# Exploring minibinder substitutions against a flavodoxin-like protein

The target is a flavodoxin-like domain-containing protein from Anaerobutyricum.

Target sequence: MQLLKIYYAYFSPGNTTEKVVSHIASSFQNYPVESINLTDYATRQEDYYFKENELLIIGVPAYGGRVPAPVVDALRHFTGSNTPVVLVATYGNRDIDDTLIELKKNVIDKGFIPVGAASFVCQHTFLKECAEGRLMKKI

Starting minibinder: MSLKSFLARFVLIVAALARSTGSYAEIWLWKRKNGRVYLAKKARVGGDDDDDDDDDEILRLLKAIKQ

Predicted complex (target, then binder):
């Protein structure tokens, strides 16, 4: 199967999720890549349709082991066509697996096929200085 | 590019990002069989781990992508 286009979508009020997801997407410079900024309210109201030969990267912060409600709302407007998706969850604790599992269920319900995921986890000793030395401000 | 090539690069860039930020990443790989998605591999990379340990985990993930 040949992928013709990559989308990366993110919900990132604190900018950390955006940095992670855009960095991952930047490794694909020779391919068509389009961003979807779900932090923006108007963007969350728009309809998006995805083909089976495209791929979606979707990144969210882990809110207490949950997917943020604005992301769940935005996904109502996403329509996949057996589209491969990778999931990114940023800077949670041990509950971050629950965030990924919930996101996986939500994207399957919208016609995506999960193929991979990454969760970025802070070690408990340095939770506040994880990543750039700045902690996500919510748990 | 192929999906396998995408996933291999995804694994490599996630591992590099985890090492450069002093965090660790858990990486999940799913496959589809008979219309069902199943977890093929889950691995941890980055953090305070030795680079050799990370290289071993990366190889296991890349092997799982190839099958």
């Amino acid at each position: 199967m040949q992928l013709l286009k990559i989308y990366y979508a993110y919900f990132s009020p604190g900018n950390t999720t955006e940095k992670v997801v855009s960095h991952i997407a930047s490794s694909f410079q020779n391919y068509p890549v389009e961003s979807i900024n779900l932090t923006d309210y108007a963007t969350r109201q728009e309809d998006y349709y995805f083909k089976e030969n495209e791929l979606l990267i979707i990144g969210v912060p882990a809110y207490g082991g949950r997917v943020p409600a604005p992301v769940v709302d935005a996904l109502r407007h996403f329509t996949g066509s057996n589209t491969p998706v990778v999931l990114v969850a940023t800077y949670g604790n041990r509950d971050i697996d629950d965030t990924l599992i919930e996101l996986k269920k939500n994207v399957i319900d919208k016609g995506f096929i999960p193929v991979g995921a990454a969760s970025f986890v802070c070690q408990h000793t340095f939770l506040k200085e994880c990543a750039e030395g700045r902690l996500m401000k919510k748990i | 590019m192929s999906l396998k090539s995408f996933l291999a690069r995804f694994v490599l860039i996630v591992a590099a990002l985890a090492r450069s930020t002093g965090s660790y990443a858990e990486i999940w790989l799913w496959k589809r069989k008979n219309g069902r998605v199943y977890l093929a591999k889950k691995a941890r990379v980055g953090g305070d781990d030795d680079d050799d340990d990370d290289d071993d985990e990366i190889l296991r993930l890349l092997k799982a992508i190839k099958q």

All structures and binding outcomes here are computed predictions, not experimental measurements.

## 1. What does changing tryptophan 30 to phenylalanine do?

On the binder's first strand, Trp30 touches the target's Leu87, Lys104 and Pro114 through Ala117. The substitution is predicted to improve binding, and this variant becomes the baseline. Phe30 keeps all but Leu87, along with a backbone hydrogen bond to target Val115, while binder Val37 gains target Lys104. The smaller ring may fit more comfortably.

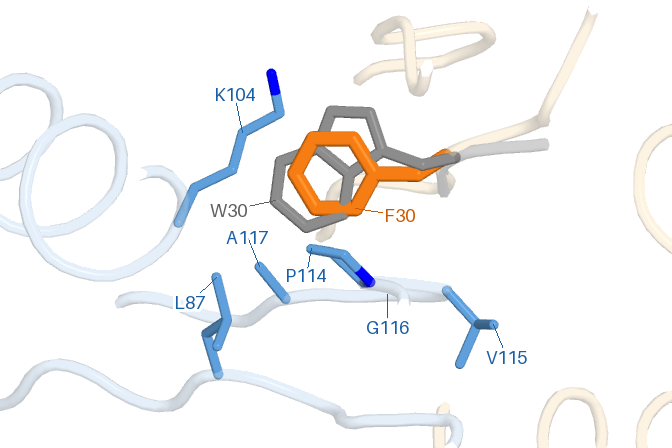
Tryptophan 30 (gray) to phenylalanine (orange), with target Leu87, Lys104 and Pro114 through Ala117 in blue. These views use one predicted model apiece and draw its polar contacts as dashes; the text follows the consensus of the predictions, so the two can differ.

## 2. What about glycine 22 to glutamine, leucine 29 to alanine, lysine 42 to arginine and aspartate 51 to threonine?

Of these binder residues, only Lys42 makes a substantial contact, a salt bridge to target Asp97. Predicted binding is reduced. Arg42 keeps the charge but loses the bridge, and binder Trp28 shifts away from target Asp97 and Ile101. Either loss could contribute.

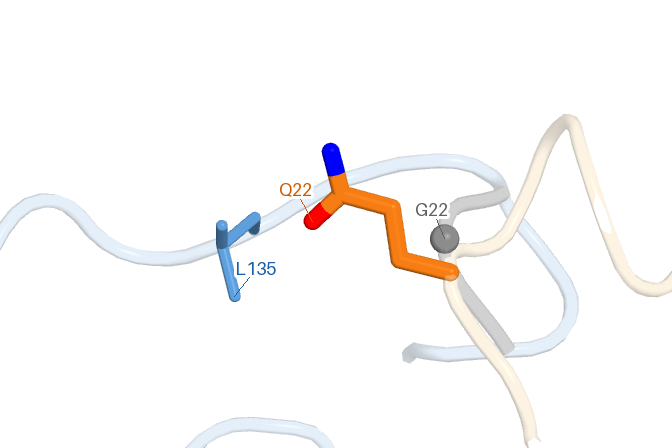
Glycine 22 to glutamine, shown with target Leu135.

## 3. Does arginine 9 to glutamine matter?

Arg9, in the binder's first helix, hydrogen-bonds to the backbone of target Ser27 and leans against target Phe28. Predicted binding is essentially unchanged, so the baseline stays. Gln9 preserves both interactions, suggesting that the positive charge is dispensable.

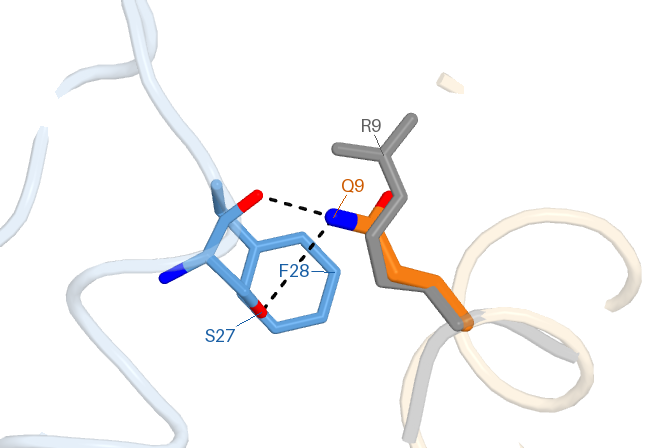
Arginine 9 to glutamine, beside target Ser27 and Phe28.

## 4. How do arginine 9 to glutamine, tyrosine 24 to leucine, phenylalanine 30 to tyrosine and arginine 44 to proline combine?

Binder Arg9 meets target Ser27, Tyr24 pairs with target Val121, Phe30 covers the patch around target Pro114, and Arg44 has no lasting contact. This variant is a far poorer predicted binder. Tyr30 loses target Lys104 and Ala117, and binder Lys42 loses its salt bridge. Proline may also disrupt the binder's second strand, since it lacks a backbone NH.

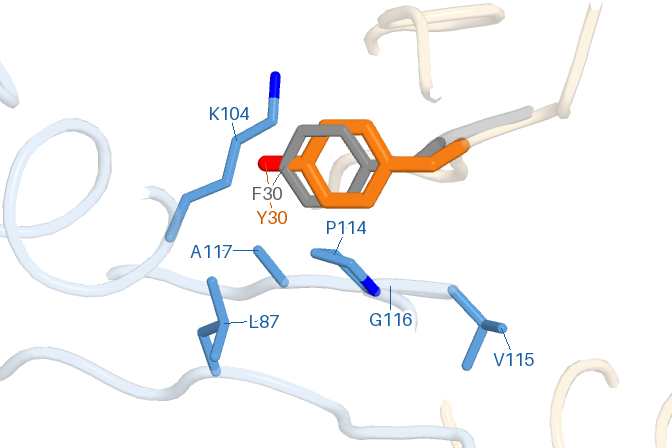
Phenylalanine 30 to tyrosine, with target Lys104 and Pro114 through Ala117.

## 5. What happens with arginine 32 to glutamine?

Binder Arg32 rests against target Ile113. The substitution is predicted to be harmless but no real gain, and is not kept. Gln32 makes the same contact, which probably needs only the side chain's carbon stem.

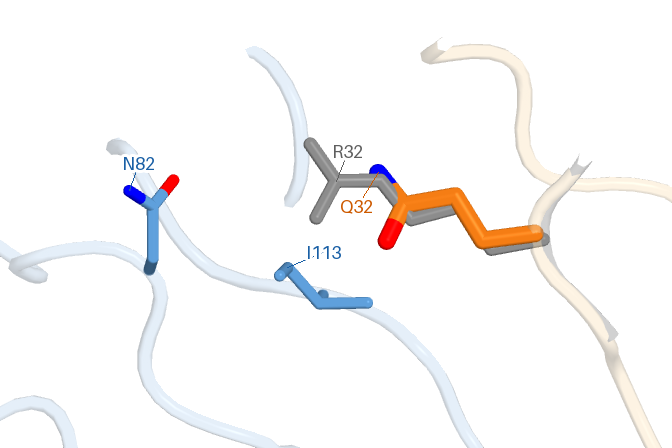
Arginine 32 to glutamine, near target Asn82 and Ile113.

## 6. What follows from phenylalanine 6 to leucine, leucine 7 to phenylalanine, valine 14 to threonine and glutamate 26 to arginine?

Binder Phe6 fills a hydrophobic pocket formed by target Leu3, Ile6, Phe28, Leu55, Ile57 and Val86. Binder Leu7 touches target Val115, Val14 touches target Ile24, Ala118 and Phe120, and Glu26 lies near the like-charged target Asp97.

Predicted binding is sharply reduced. Leu6 retains only target Phe28 and Leu55, and Thr14 only target Phe120. The lost packing plausibly outweighs a new salt bridge from Arg26 to target Asp95.

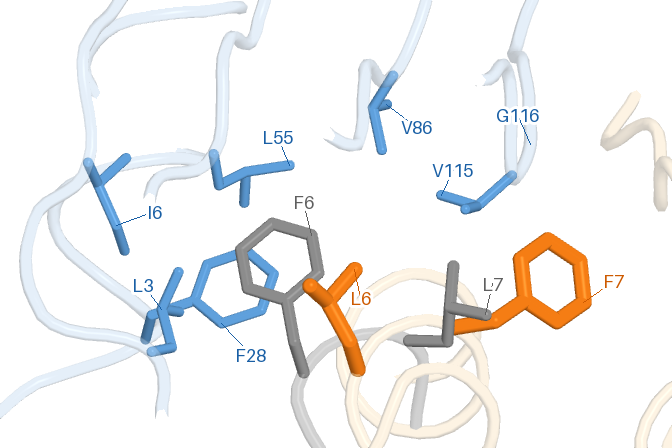
Phenylalanine 6 to leucine and leucine 7 to phenylalanine, with target Phe28, Leu55, Val115 and Gly116.

## 7. How about phenylalanine 6 to tyrosine, arginine 9 to phenylalanine, phenylalanine 10 to leucine and aspartate 51 to threonine?

Binder Phe6 occupies its pocket, Arg9 bonds to target Ser27, and Phe10 spans target Ile24, Val86, Ala117 and Ala118. Asp51 has no stable partner. The set is predicted to impair binding severely. Tyr6 loses target Leu3, Ile57 and Val86, perhaps because its hydroxyl suits the oily pocket poorly. Phe9 forfeits the hydrogen bond, and Leu10 misses both alanines.

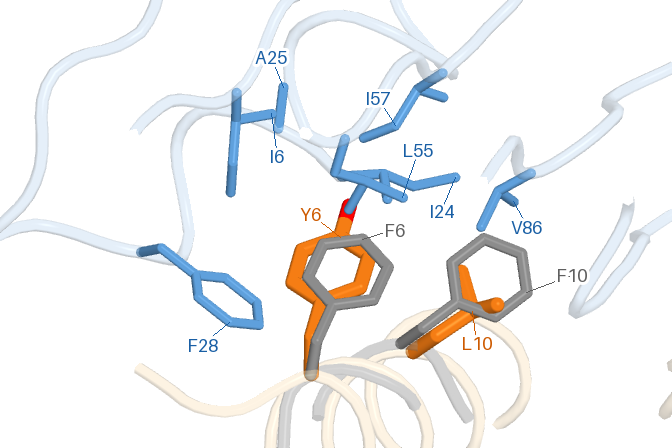
Phenylalanine 6 to tyrosine and phenylalanine 10 to leucine, with target Ile24, Phe28, Leu55 and Val86.

## 8. Does leucine 3 to isoleucine make a difference?

Leu3, at the start of the binder's helix, touches target Val115. Predicted binding holds about level, and the baseline stands. Ile3 also reaches target Leu3 and Pro84, but extra contacts do not guarantee a predicted gain.

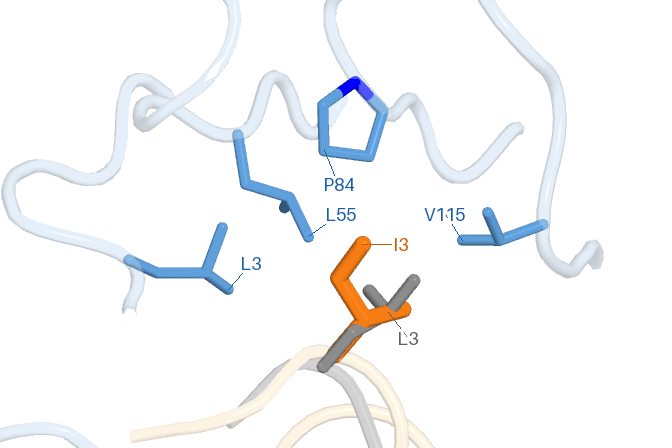
Leucine 3 to isoleucine, among target Leu3, Pro84 and Val115.

## 9. What comes of leucine 3 to valine, arginine 9 to glutamine, serine 23 to valine and tyrosine 24 to leucine?

Binder Leu3, Arg9 and Tyr24 contact target Val115, Ser27 and Val121, respectively, while the loop residue Ser23 only grazes the area around target Phe120. This variant is superior by the score and becomes the baseline, with all four substitutions joining Phe30.

Val3 adds target Leu3 and Pro84, and Gln9 hydrogen-bonds to both the backbone and side chain of target Ser27. Val23 nestles against target Phe120 and Leu135, and Leu24 keeps the backbone pairing. A nonpolar side chain at 23 plausibly suits its greasy neighbors, though no substitution can be credited alone.

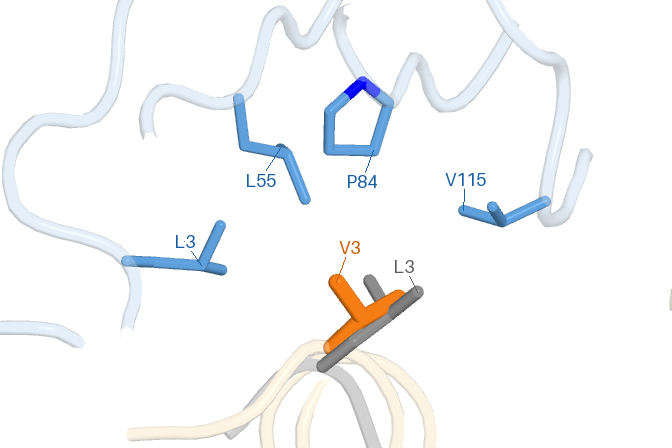
Leucine 3 to valine, among target Leu3, Pro84 and Val115.

## 10. What is the effect of phenylalanine 6 to tryptophan, valine 23 to tyrosine, glutamate 26 to lysine and phenylalanine 30 to methionine?

Binder Phe6, Val23 and Phe30 cover hydrophobic patches, and Glu26 faces target Asp97. Together the changes are predicted to be very harmful. Trp6 keeps the pocket contacts and Lys26 forms a salt bridge to target Asp95. However, Tyr23 loses target Leu135 and Met30 loses target Lys104 and Ala117, which may account for the drop.

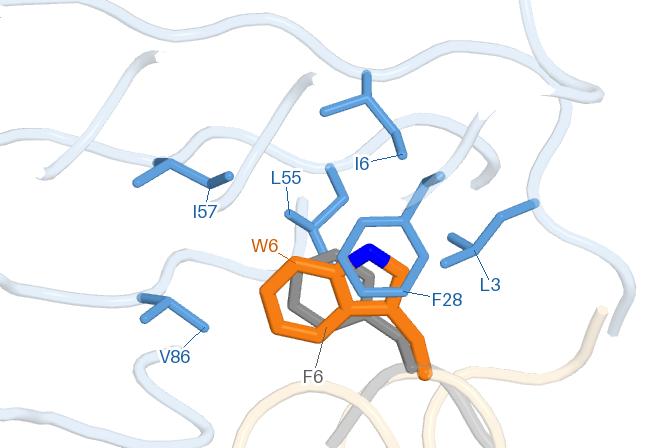
Phenylalanine 6 to tryptophan, with target Leu3, Ile6, Phe28, Leu55, Ile57 and Val86.

## 11. Where do methionine 1 to leucine, leucine 17 to isoleucine, alanine 25 to leucine and glutamate 26 to asparagine lead?

Binder Met1 touches target Ile6, Phe28 and Tyr31, and Leu17 touches target Val20, His23, Phe120 and Ile139. Ala25 adjoins target Phe120, and Glu26 pairs with target Ser119. The result is a poorer predicted binder. Asn26 removes the charge repulsion, but Leu1 loses target Ile6 and Ile17 keeps only Phe120 of its former partners. Side-chain shape may matter as much as hydrophobicity.

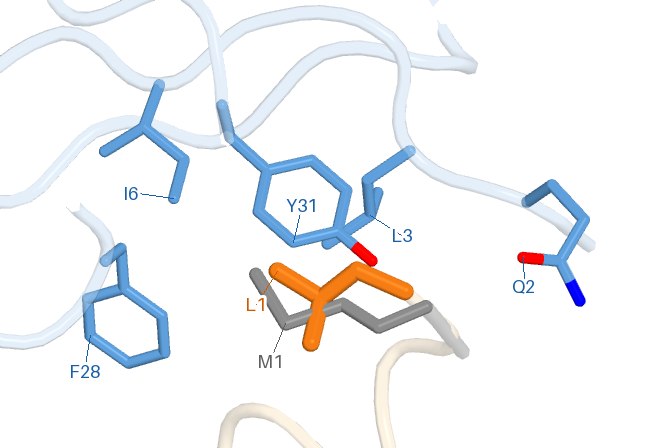
Methionine 1 to leucine, near target Leu3, Ile6, Phe28 and Tyr31.

## 12. What about methionine 1 to phenylalanine, phenylalanine 6 to isoleucine, glutamine 9 to asparagine and glutamate 26 to asparagine?

Binder Met1, Phe6 and Gln9 surround target Phe28, while Glu26 pairs with target Ser119. Predicted binding falls. Phe1 loses target Ile6 and Phe28, Ile6 of the binder misses target Ile57 and Val86, and the shorter Asn9 drops the bond to the target's backbone. An underfilled pocket is one likely cause.

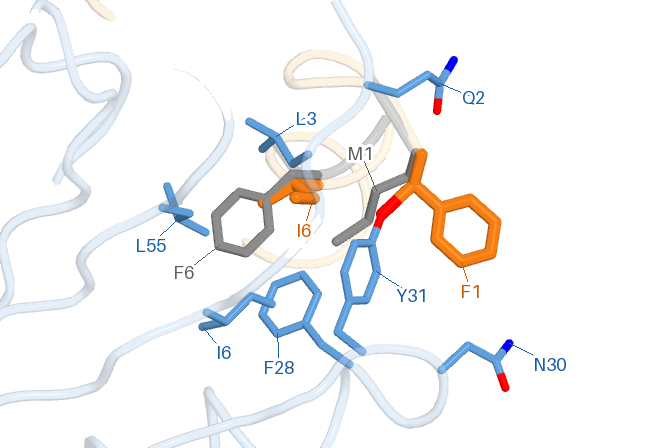
Methionine 1 to phenylalanine and phenylalanine 6 to isoleucine, with target Leu3, Phe28, Tyr31 and Leu55.

## 13. How do serine 2 to tryptophan, glutamine 9 to valine, phenylalanine 10 to tryptophan and alanine 25 to leucine fare?

Binder Ser2 brushes the target's N-terminus, Gln9 bonds to target Ser27, Phe10 reaches target Ile24 and Val88, and Ala25 meets target Phe120. This variant is inferior by the score. Trp2 finds new contacts, but neighboring Met1 loses backbone hydrogen bonds. Val9 cannot bond to target Ser27, and Trp10 loses target Ile24 and Val88. The added bulk may displace well-fitted interactions.

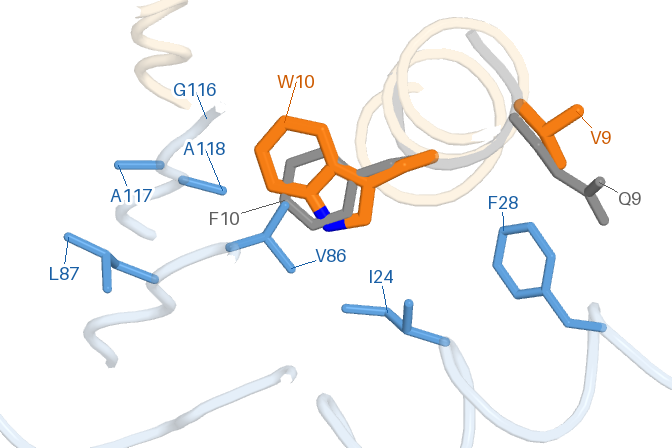
Phenylalanine 10 to tryptophan and glutamine 9 to valine, with target Ile24, Phe28, Val86 and Ala117.

## 14. What results from serine 2 to alanine, alanine 18 to arginine, glutamate 26 to proline and arginine 32 to lysine?

Binder Ser2 and Ala18 make only glancing contact, Glu26 pairs with target Ser119, and Arg32 touches target Ile113. Predicted binding is greatly reduced. Pro26 retains a backbone bond, yet binder Ile13, Val14 and Val23 lose target His23, Ile24 and Leu135, respectively. Proline may strain the strand, though the contacts do not settle the cause.

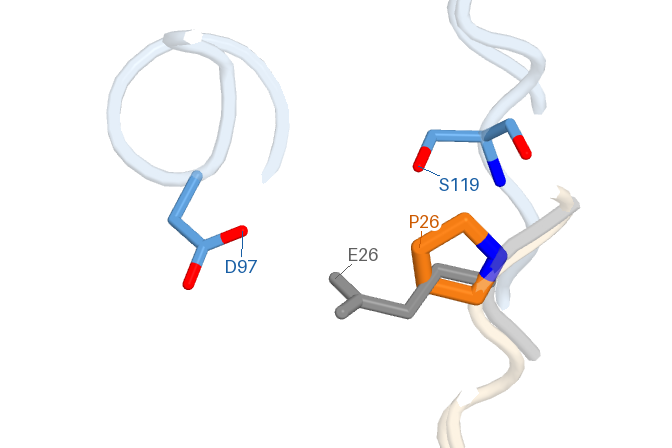
Glutamate 26 to proline, beside target Asp97 and Ser119.

## 15. What does phenylalanine 30 to arginine do?

Binder Phe30 lies against target Lys104 and Pro114 through Ala117. This single substitution is predicted to impair binding substantially. Of those partners, Arg30 keeps only Val115. A flexible, positive side chain probably suits a largely nonpolar patch beside a lysine poorly.

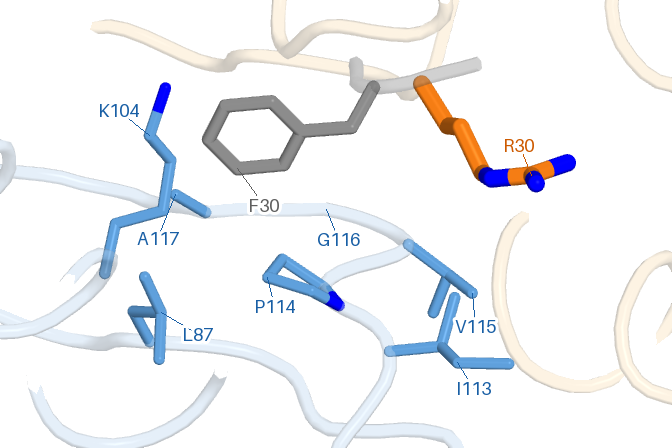
Phenylalanine 30 to arginine, with target Lys104 and Pro114 through Ala117.

## 16. How do phenylalanine 6 to tryptophan, leucine 24 to serine, phenylalanine 30 to isoleucine and lysine 42 to leucine play out?

Binder Phe6 and Phe30 fill their hydrophobic sites, Leu24 touches target Gln123, and Lys42 bridges to target Asp97. The variant is a much poorer predicted binder. Trp6 loses target Leu3, Ile6 and Ile57, Ile30 loses its backbone bond and some packing, and the Gln123 contact and salt bridge disappear. The damage is probably shared.

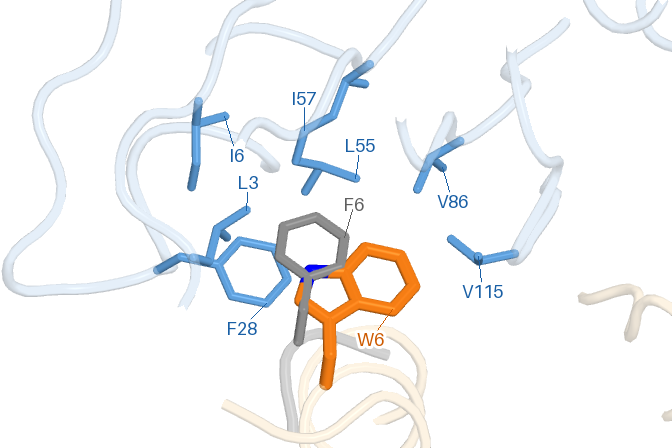
Phenylalanine 6 to tryptophan, with target Phe28, Leu55, Val86 and Val115.

## 17. What happens with methionine 1 to glutamine, glutamine 9 to histidine, isoleucine 27 to alanine and aspartate 48 to histidine?

Binder Met1 lies against target Ile6, Phe28 and Tyr31, and Gln9 bonds to target Ser27, while Ile27 and Asp48 hardly engage the target. The combination is predicted to be harmful. His9 preserves the hydrogen bonds, but polar Gln1 gives up methionine's hydrophobic contacts, a plausible cost. Ala27 might also weaken the binder's own packing.

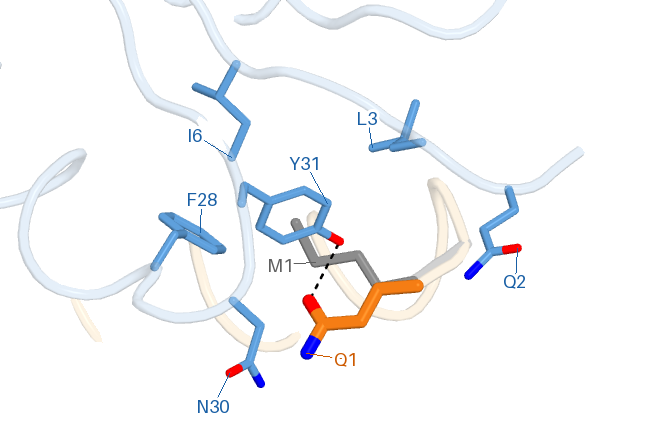
Methionine 1 to glutamine, near target Ile6, Phe28 and Tyr31.

## What does this target want from a binder?

The best predicted binder is variant 9, which differs from the start by Val3, Gln9, Val23, Leu24 and Phe30 and has a confidently modelled interface.

Final sequence: MSVKSFLAQFVLIVAALARSTGVLAEIWLFKRKNGRVYLAKKARVGGDDDDDDDDDEILRLLKAIKQ

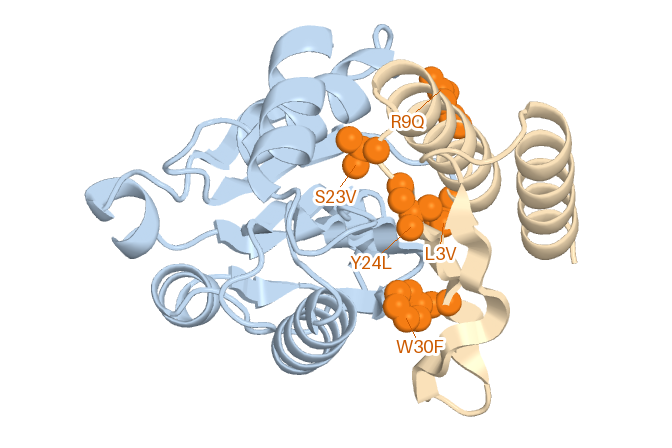
The final complex, with the target pale blue, the binder pale orange and the changed side chains as orange spheres.

The predictions favor a hydrophobic helix alongside a strand whose positions 24, 26, 28 and 30 pair with the backbone of target Val121, Ser119, Ala117 and Val115. The clearest side-chain preference is at binder position 30, where phenylalanine outperforms both tryptophan and arginine in single substitutions.

Other preferences rest mostly on combined substitutions and are less certain. They point to phenylalanines at binder positions 6 and 10 for the nonpolar surface around target Val86, methionine at 1, and aliphatic residues at 3, 14, 17 and 23. Position 9 suits a hydrogen-bond donor for target Ser27, and Lys42 complements target Asp97. Neither 9 nor 32 appears to need a positive charge.

The predictions argue against resizing the phenylalanines, putting polar groups on hydrophobic patches, or placing proline in the strands. Relieving the charge repulsion at binder Glu26 looks attractive, but every variant that does so carries other substitutions and is a poorer predicted binder, so its value remains unknown.